Scientist: A methionine at the very start of the target chain sits at the edge of this site, beside a largely helical surface. The target is a bacterial protein of the ketopantoate reductase family, and the binder is a nanobody, both numbered sequentially along the chains shown.

Target: MVNVGINQTSAILRAPYNVFQSVPSSYEWAEATMREVVALSQKIGANLTEEDVASFRPILHNMSPNGKTSMLQDVEAGRKTEVEYLAGTVIELGKKYGVSTPINEQLYKIIRIMEDMKTH

Starting nanobody: QVQLVESGGGSVQAGGSLRLSCAASGYTRYIAAMAWFRQAPGKGDERVAVIYPVLGLTNYADSVKGRFTISQDNAKNTVYLQMNSLKPEDTALYYCASANRESIRDDFDNWGQGTQVTVSS

Predicted starting complex, target first:
């Protein structure tokens, strides 16, 4: 769940961990992204809650400020990311279980555009 | 293609425990879900447990909740089923399955051959 929220948001923002630590709206976006997984978990029967979303705040605040997610590193290196397995999986399960995933849909589009912008 | 190989089956007395393993090879980075199914004699297939490793989600059939645990190796190539407090009705062929992102919507697209579990009273 945290990878869905933090990694994808960091990739589109080009943001090391200090952005999430110091810019509330960046972390709020990541939390909104994670809440789509919470909603999906209720339909699947896996029972994630808002408490699970909140549990990542102290972990993130303890990360190295200049550290970068693996997805941000992939974007910066011009590599294909894991977006298909993050947002892509959330979108497909959302379709299967009737759960709206608009934030993951936009993240998927943006990250795919970023991947395709590299020249061959 | 993904190849799935199960192991760890066998015979055990009721109340006993077994741990099954499912080793995945091939294009494993595209796996979005892995599951354990079972087929008891004269019954249809039952999905026992599923794991969505990237999402951090697990789910269990009601018949095994609290007794069985699905888990994954940190290398993400092996999935386990820890089966505790086994009952004679848990006797079945146990097999694993995987789904990529596209097939997860409809069903699992790769299947193992299975490992037999027999629970005697």

How do they meet?

Colleague: The structures and binding effects here all come from prediction, and none is measured. The nanobody's CDR2 lies against target M1 and hydrophobic residues including V37, I44 and L93. CDR1 touches target Y85, while CDR3 reaches target E84, E92, K95 and K96.

Scientist: The first trial is E102→P/I104→V, in CDR3. E102 has no lasting contact, while I104 rests on target L93 and hydrogen-bonds through its backbone to K96. What happens?

Colleague: The pair is predicted to weaken binding greatly, and no reliable pose emerges. Proline may distort the loop and valine may fall short, but their effects can't be separated.

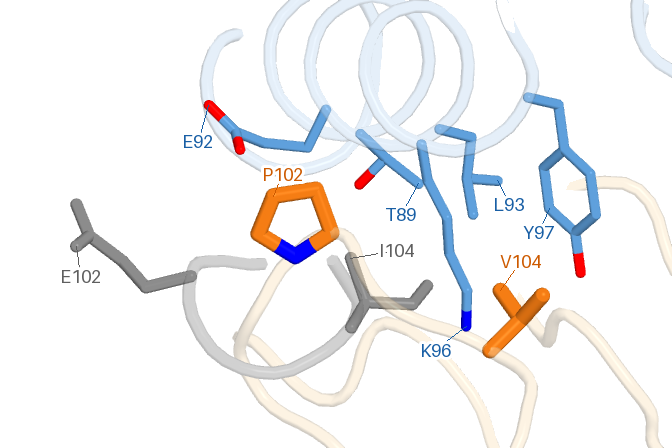
E102→P/I104→V overlaid on the earlier pose near target L93 and K96, with old side chains gray, new ones orange and target residues blue. The close-ups each come from a single predicted structure, whose polar contacts are dashed; the description keeps to bonds found in a majority of the models.

Scientist: What about I31→F/A32→N in CDR1? I31 only grazes target Y85, and A32 grazes T89.

Colleague: That variant is far less likely to bind, by the model, which can't place it with confidence. Perhaps there is little room for larger side chains here.

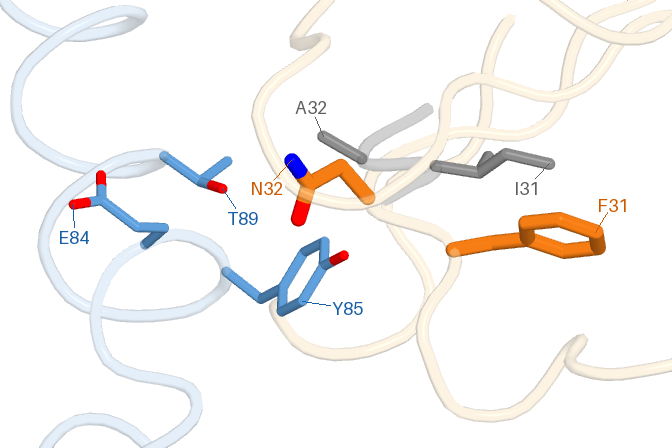
I31→F/A32→N beside target E84, Y85 and T89.

Scientist: In CDR2, take P53→I/G56→D/L57→I. P53 has no stable contact, G56 brushes target M1, and L57 lies against target V37, S41, A46 and L48.

Colleague: This is predicted to bind better and becomes the current lead. D56 hydrogen-bonds to the backbone of target M1 and, through its own backbone, to N47. I57 nestles against target V37, L40, S41 and I44, while I53 makes no lasting contact. Binder R29 also gains a salt bridge to target E82. Polar anchoring beside hydrophobic packing plausibly helps, though no single mutation can take the credit.

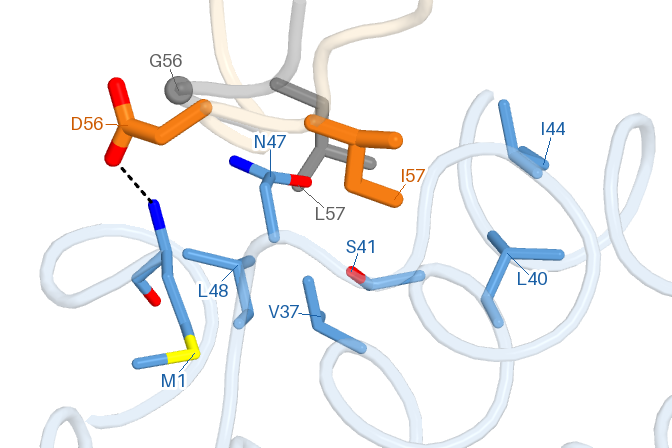
G56→D and L57→I among target M1, V37, L40, S41, I44 and N47.

Scientist: And L55→N/I104→D/D106→I? L55 sits against target V37, T89 and V90, I104 against L93, and D106 has no regular partner.

Colleague: Expect a large reduction in affinity, with no dependable pose predicted. Putting polar groups onto hydrophobic surface probably costs them their water without offering partners in return.

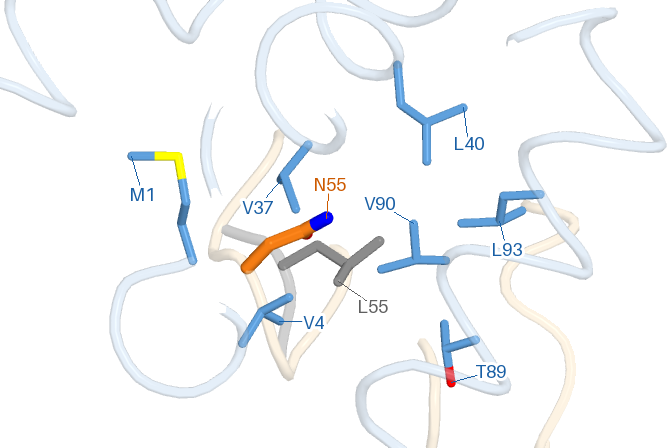
L55→N overlaid on the earlier pose near target V37, T89, V90 and L93.

Scientist: What does I104→V do alone, given that isoleucine's contact with target L93?

Colleague: It is predicted to diminish binding. V104 loses steady contact with the target. Binder Y52 also leaves target I44, and binder R101 loses its packing on G88 and its salt bridge to E92. Valine seems too short to support this side of the interface.

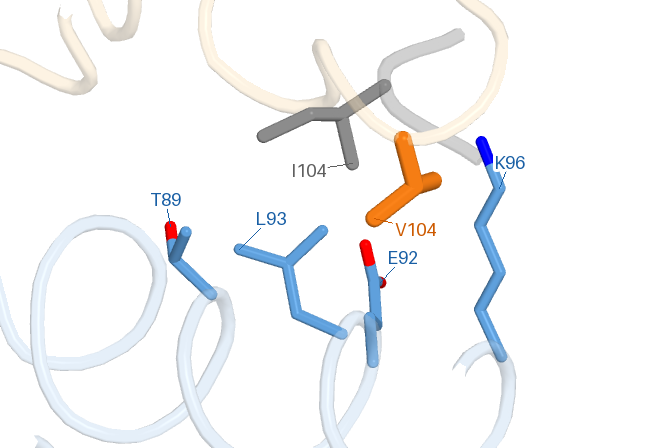
I104→V near target T89, E92, L93 and K96.

Scientist: How about N59→Q in CDR2? N59 leans on target I44 and hydrogen-bonds to its backbone.

Colleague: Predicted binding is essentially unchanged, so the lead keeps asparagine. Q59 makes the same contacts, suggesting that either amide can reach.

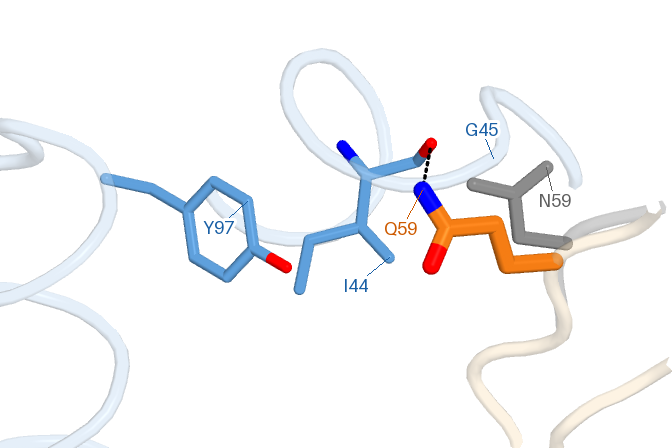
N59→Q beside target I44, G45 and Y97.

Scientist: Next is T58→D/R105→G/D106→N. T58 hydrogen-bonds to target N47, and D106 has no settled contact. R105 lies along target E92 and K95, with a salt bridge to E92 and a backbone hydrogen bond to K96.

Colleague: The variant is predicted to bind far worse. D58 merely brushes target A46, G105 keeps only the backbone bond, and N106 stays unengaged. Binder D56 also loses its bond to target N47. Losing polar anchors in both loops may explain it.

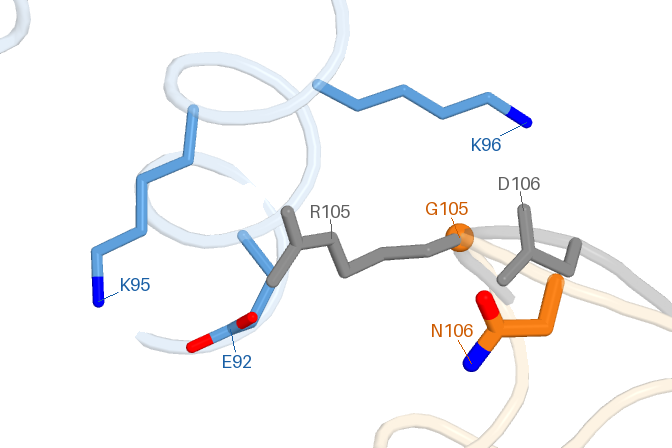
R105→G and D106→N near target E92, K95 and K96.

Scientist: Consider V54→P/N59→Q. V54 touches target L86 and shares a backbone hydrogen bond with M1, while N59 holds target I44.

Colleague: Together they are predicted to strengthen binding, and both enter the current lead. P54 keeps the M1 bond and settles against target Y85 and T89. Q59 keeps its hold on I44 and adds G45. Since glutamine alone made little difference, proline or the pairing probably matters, perhaps by stiffening the loop against the helix.

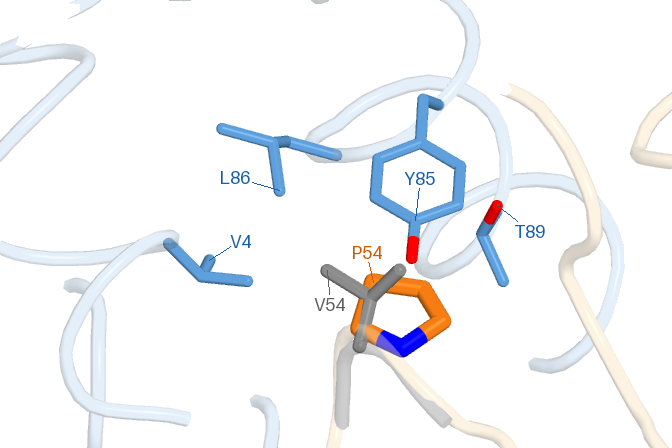
V54→P near target V4, Y85, L86 and T89.

Scientist: What of Y30→F/I57→L? Y30 rests on target Y85, and I57 on V37, L40, S41 and I44.

Colleague: This is expected to reduce affinity. F30 still meets Y85, and L57 trades I44 for L48. However, binder P54 loses its backbone bond to target M1, and binder D56 and T58 lose theirs to N47. Leucine's different branching may shift CDR2, though Y30→F could contribute.

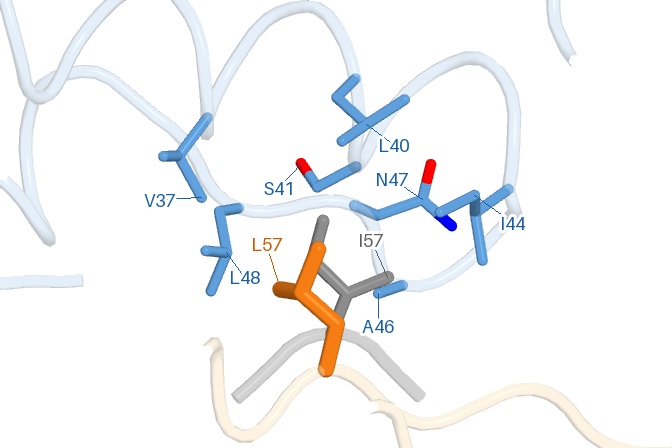
I57→L among target V37, L40, S41, I44 and L48.

Scientist: In CDR3, take R101→F/I104→L/R105→K. R101 contacts target E84, G88 and E92, forming a salt bridge with E84. I104 touches L93, and R105 pairs with E92, close to the positive K95.

Colleague: The model finds it about as likely to bind, and the lead stays. F101 lies on target E84 and G88, L104 reaches T89 and L93, and K105 only skims E92. Either the salt bridges add little or the new packing compensates.

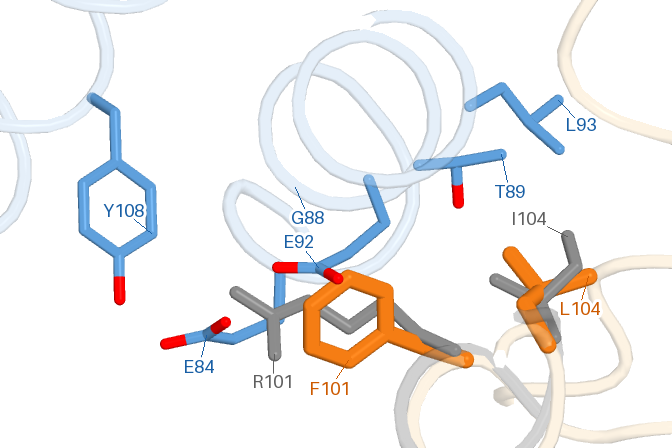
R101→F and I104→L near target E84, G88, T89, E92 and L93.

Scientist: What happens with Y52→N? That CDR2 tyrosine spans target I44 and L93.

Colleague: A sharp weakening of binding is predicted. N52 just grazes target T89. Binder P54 loses its contact with T89, I104 loses L93, and Q59 loses its hydrogen bond to I44. The large ring probably fills space between the target's helices and supports its own neighbours.

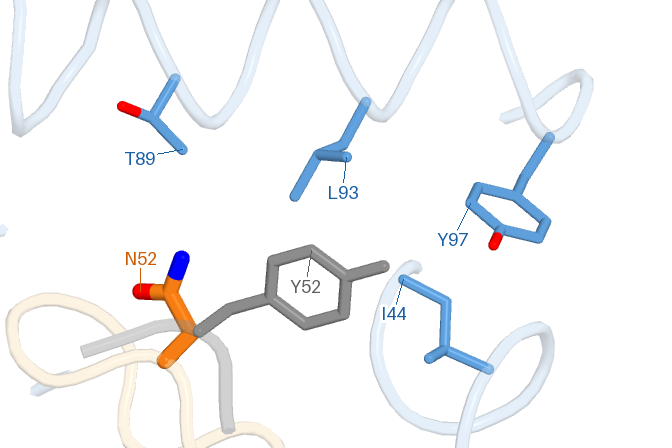
Y52→N near target I44, T89, L93 and Y97.

Scientist: And R101→V alone, replacing the arginine that lies on target E84, G88 and E92 and salt-bridges to E84?

Colleague: That is predicted to boost binding, so V101 joins the current lead. It fits against target Y85 and G88. Binder D56 gains a bond to the M1 backbone and I104 one to K96, while I57 shifts from I44 to L48. Binder Y52 loses I44, and P54 loses its M1 bond. A compact nonpolar group may suit the surface beside a helical glycine better than a flexible charged one.

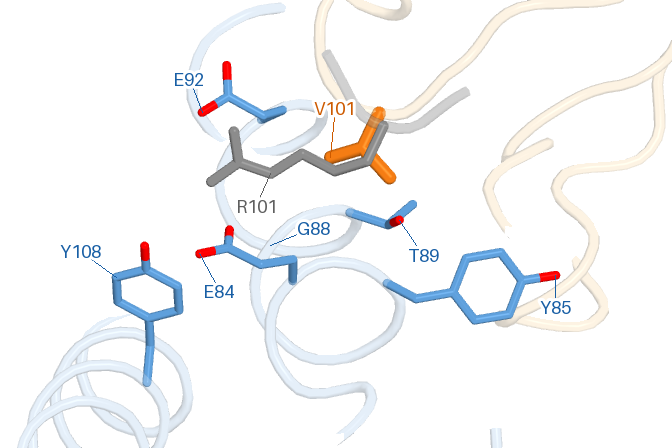
R101→V near target E84, Y85, G88 and E92.

Scientist: How does Y52→H fare, with the tyrosine now resting on target L93?

Colleague: By the model, it is less likely to bind. H52 keeps the L93 contact, but binder Q59 loses its bond to the target I44 backbone. A smaller, more polar ring seems an incomplete substitute.

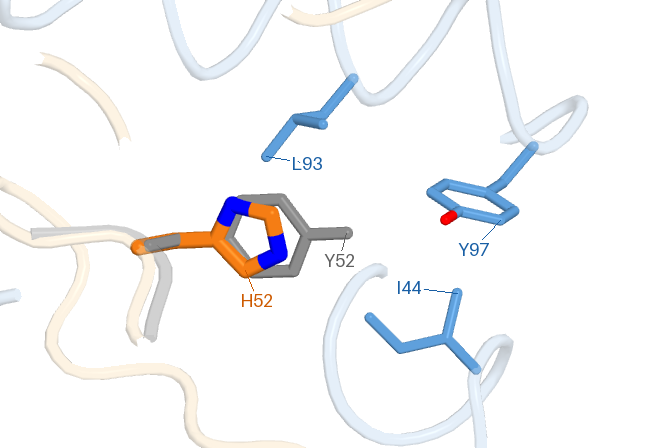
Y52→H beside target I44, L93 and Y97.

Scientist: Then A32→Q/Y52→R? A32 lightly touches target Y85 and T89, and Y52 sits on L93.

Colleague: Affinity is expected to fall steeply, and the model gives no trustworthy pose. Glutamine may crowd the helix, or arginine may put charge against hydrophobic surface.

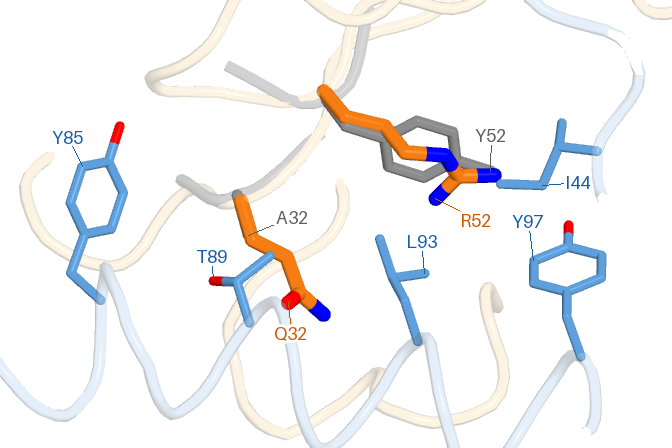
A32→Q/Y52→R overlaid on the earlier pose near target I44, Y85, T89 and L93.

Scientist: Take P54→V/D56→Y/R105→Y. P54 meets target Y85 and T89, and D56 hydrogen-bonds to M1 and N47. R105 runs along E92 and K95, salt-bridged to E92.

Colleague: These are predicted to diminish binding severely. V54 touches target Y85 and L86 and bonds to the M1 backbone. Y56 keeps only the N47 bond, and Y105 lies on K95 and K96 with no salt bridge. Lost polar contacts and a looser loop could both contribute.

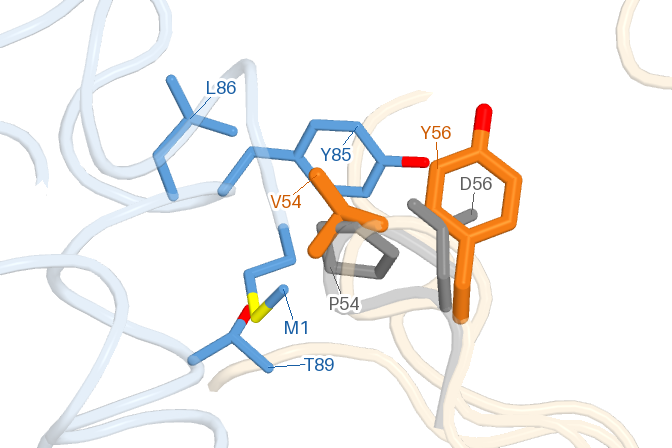
P54→V and D56→Y near target M1, Y85, L86 and T89.

Scientist: What about L55→F/I57→V/V101→A? L55 contacts target V37, T89 and V90 and bonds to the M1 backbone. I57 covers V37, L40, S41 and L48, and V101 meets Y85 and G88.

Colleague: The prediction is much worse binding. F55 adds target L93 but loses the M1 bond, V57 retains only S41 and L48, and A101 touches T89 instead. Binder D56 loses its bonds to M1 and N47, and binder I31 its backbone bond to Y85. All the replacements are nonpolar, so shape probably matters as well as hydrophobicity.

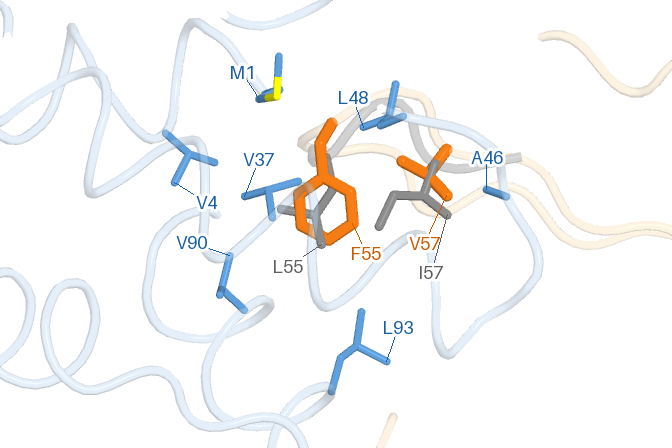
L55→F and I57→V near target M1, V37, L48, V90 and L93.

Scientist: And Y52→F/L55→K? Y52 touches target L93, while L55 lies among V37, T89 and V90, its backbone bonded to M1.

Colleague: The model makes binding far less likely and finds no convincing pose. Burying lysine's charge is the likelier problem, but the missing tyrosine hydroxyl isn't tested separately.

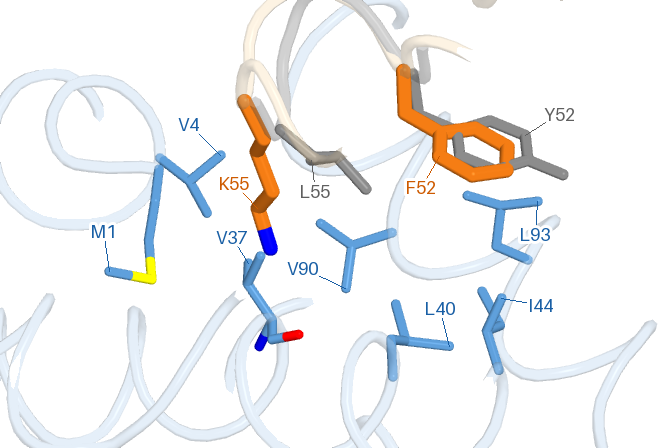
Y52→F/L55→K overlaid on the earlier pose near target V37, L40, V90 and L93.

Scientist: Consider Y30→F/I57→L/V101→T. Y30 now just brushes target Y85, I57 covers V37, L40, S41 and L48, and V101 rests on Y85 and G88.

Colleague: This is predicted to weaken binding. F30 still brushes Y85, L57 swaps L40 for I44, and T101 keeps G88 and hydrogen-bonds to T89. Binder D56 and T58 lose their bonds to target N47, as they did with Y30→F/I57→L before, and D56 also loses M1. That repetition suggests the pair disturbs CDR2, leaving threonine's own effect unclear.

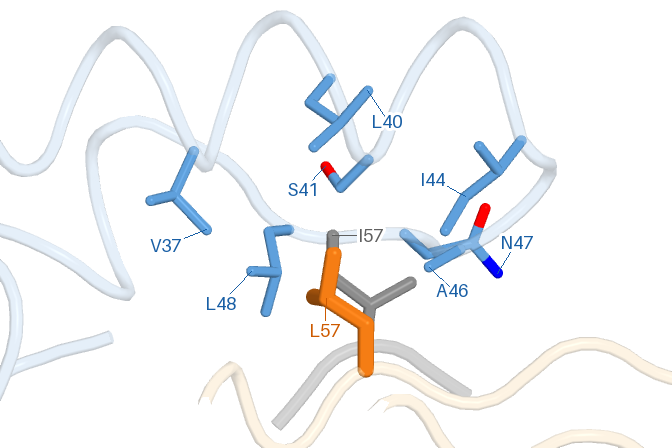
I57→L among target V37, L40, I44, N47 and L48.

Scientist: Which design comes out best overall?

Colleague: The one carrying P53→I/V54→P/G56→D/L57→I/N59→Q/R101→V. It has a confidently modelled interface and is predicted to bind far better than the start.

Final nanobody: QVQLVESGGGSVQAGGSLRLSCAASGYTRYIAAMAWFRQAPGKGDERVAVIYIPLDITQYADSVKGRFTISQDNAKNTVYLQMNSLKPEDTALYYCASANVESIRDDFDNWGQGTQVTVSS

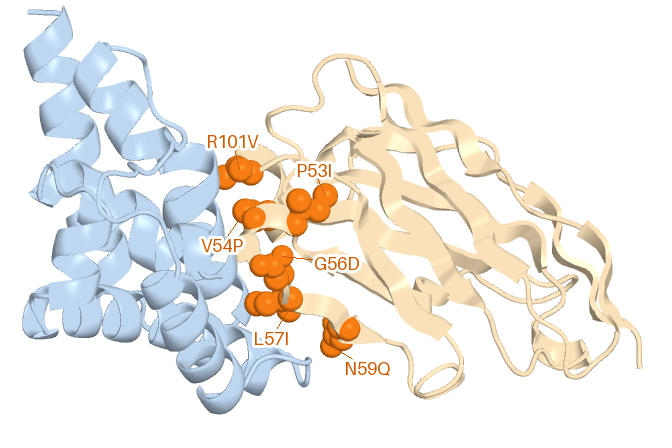
The final complex, with the target pale blue, the binder pale orange and side chains that differ from the start as orange spheres.

Scientist: So what does this target want from a binder?

Colleague: The predictions favor a closely fitted hydrophobic core, mostly from CDR2. That means the large ring of Y52 on target L93, P54 against Y85 and T89, L55 among V37, T89 and V90, and I57 against V37, L40 and L48. Around it they favor hydrogen bonds from binder L55 and D56 to target M1, from D56 and T58 to N47, and from an amide at 59 to the I44 backbone.

In CDR3, they favor a compact nonpolar residue at 101 and a side chain at 104 long enough to reach target L93. A positive residue at 105 near target E92 may help, though it is never changed alone. They argue against shrinking binder positions 52 or 104. Less certainly, since the evidence comes from combined mutations, they argue against bulk at 32, polar or charged side chains at 55, and changes that pull CDR2 away from target N47.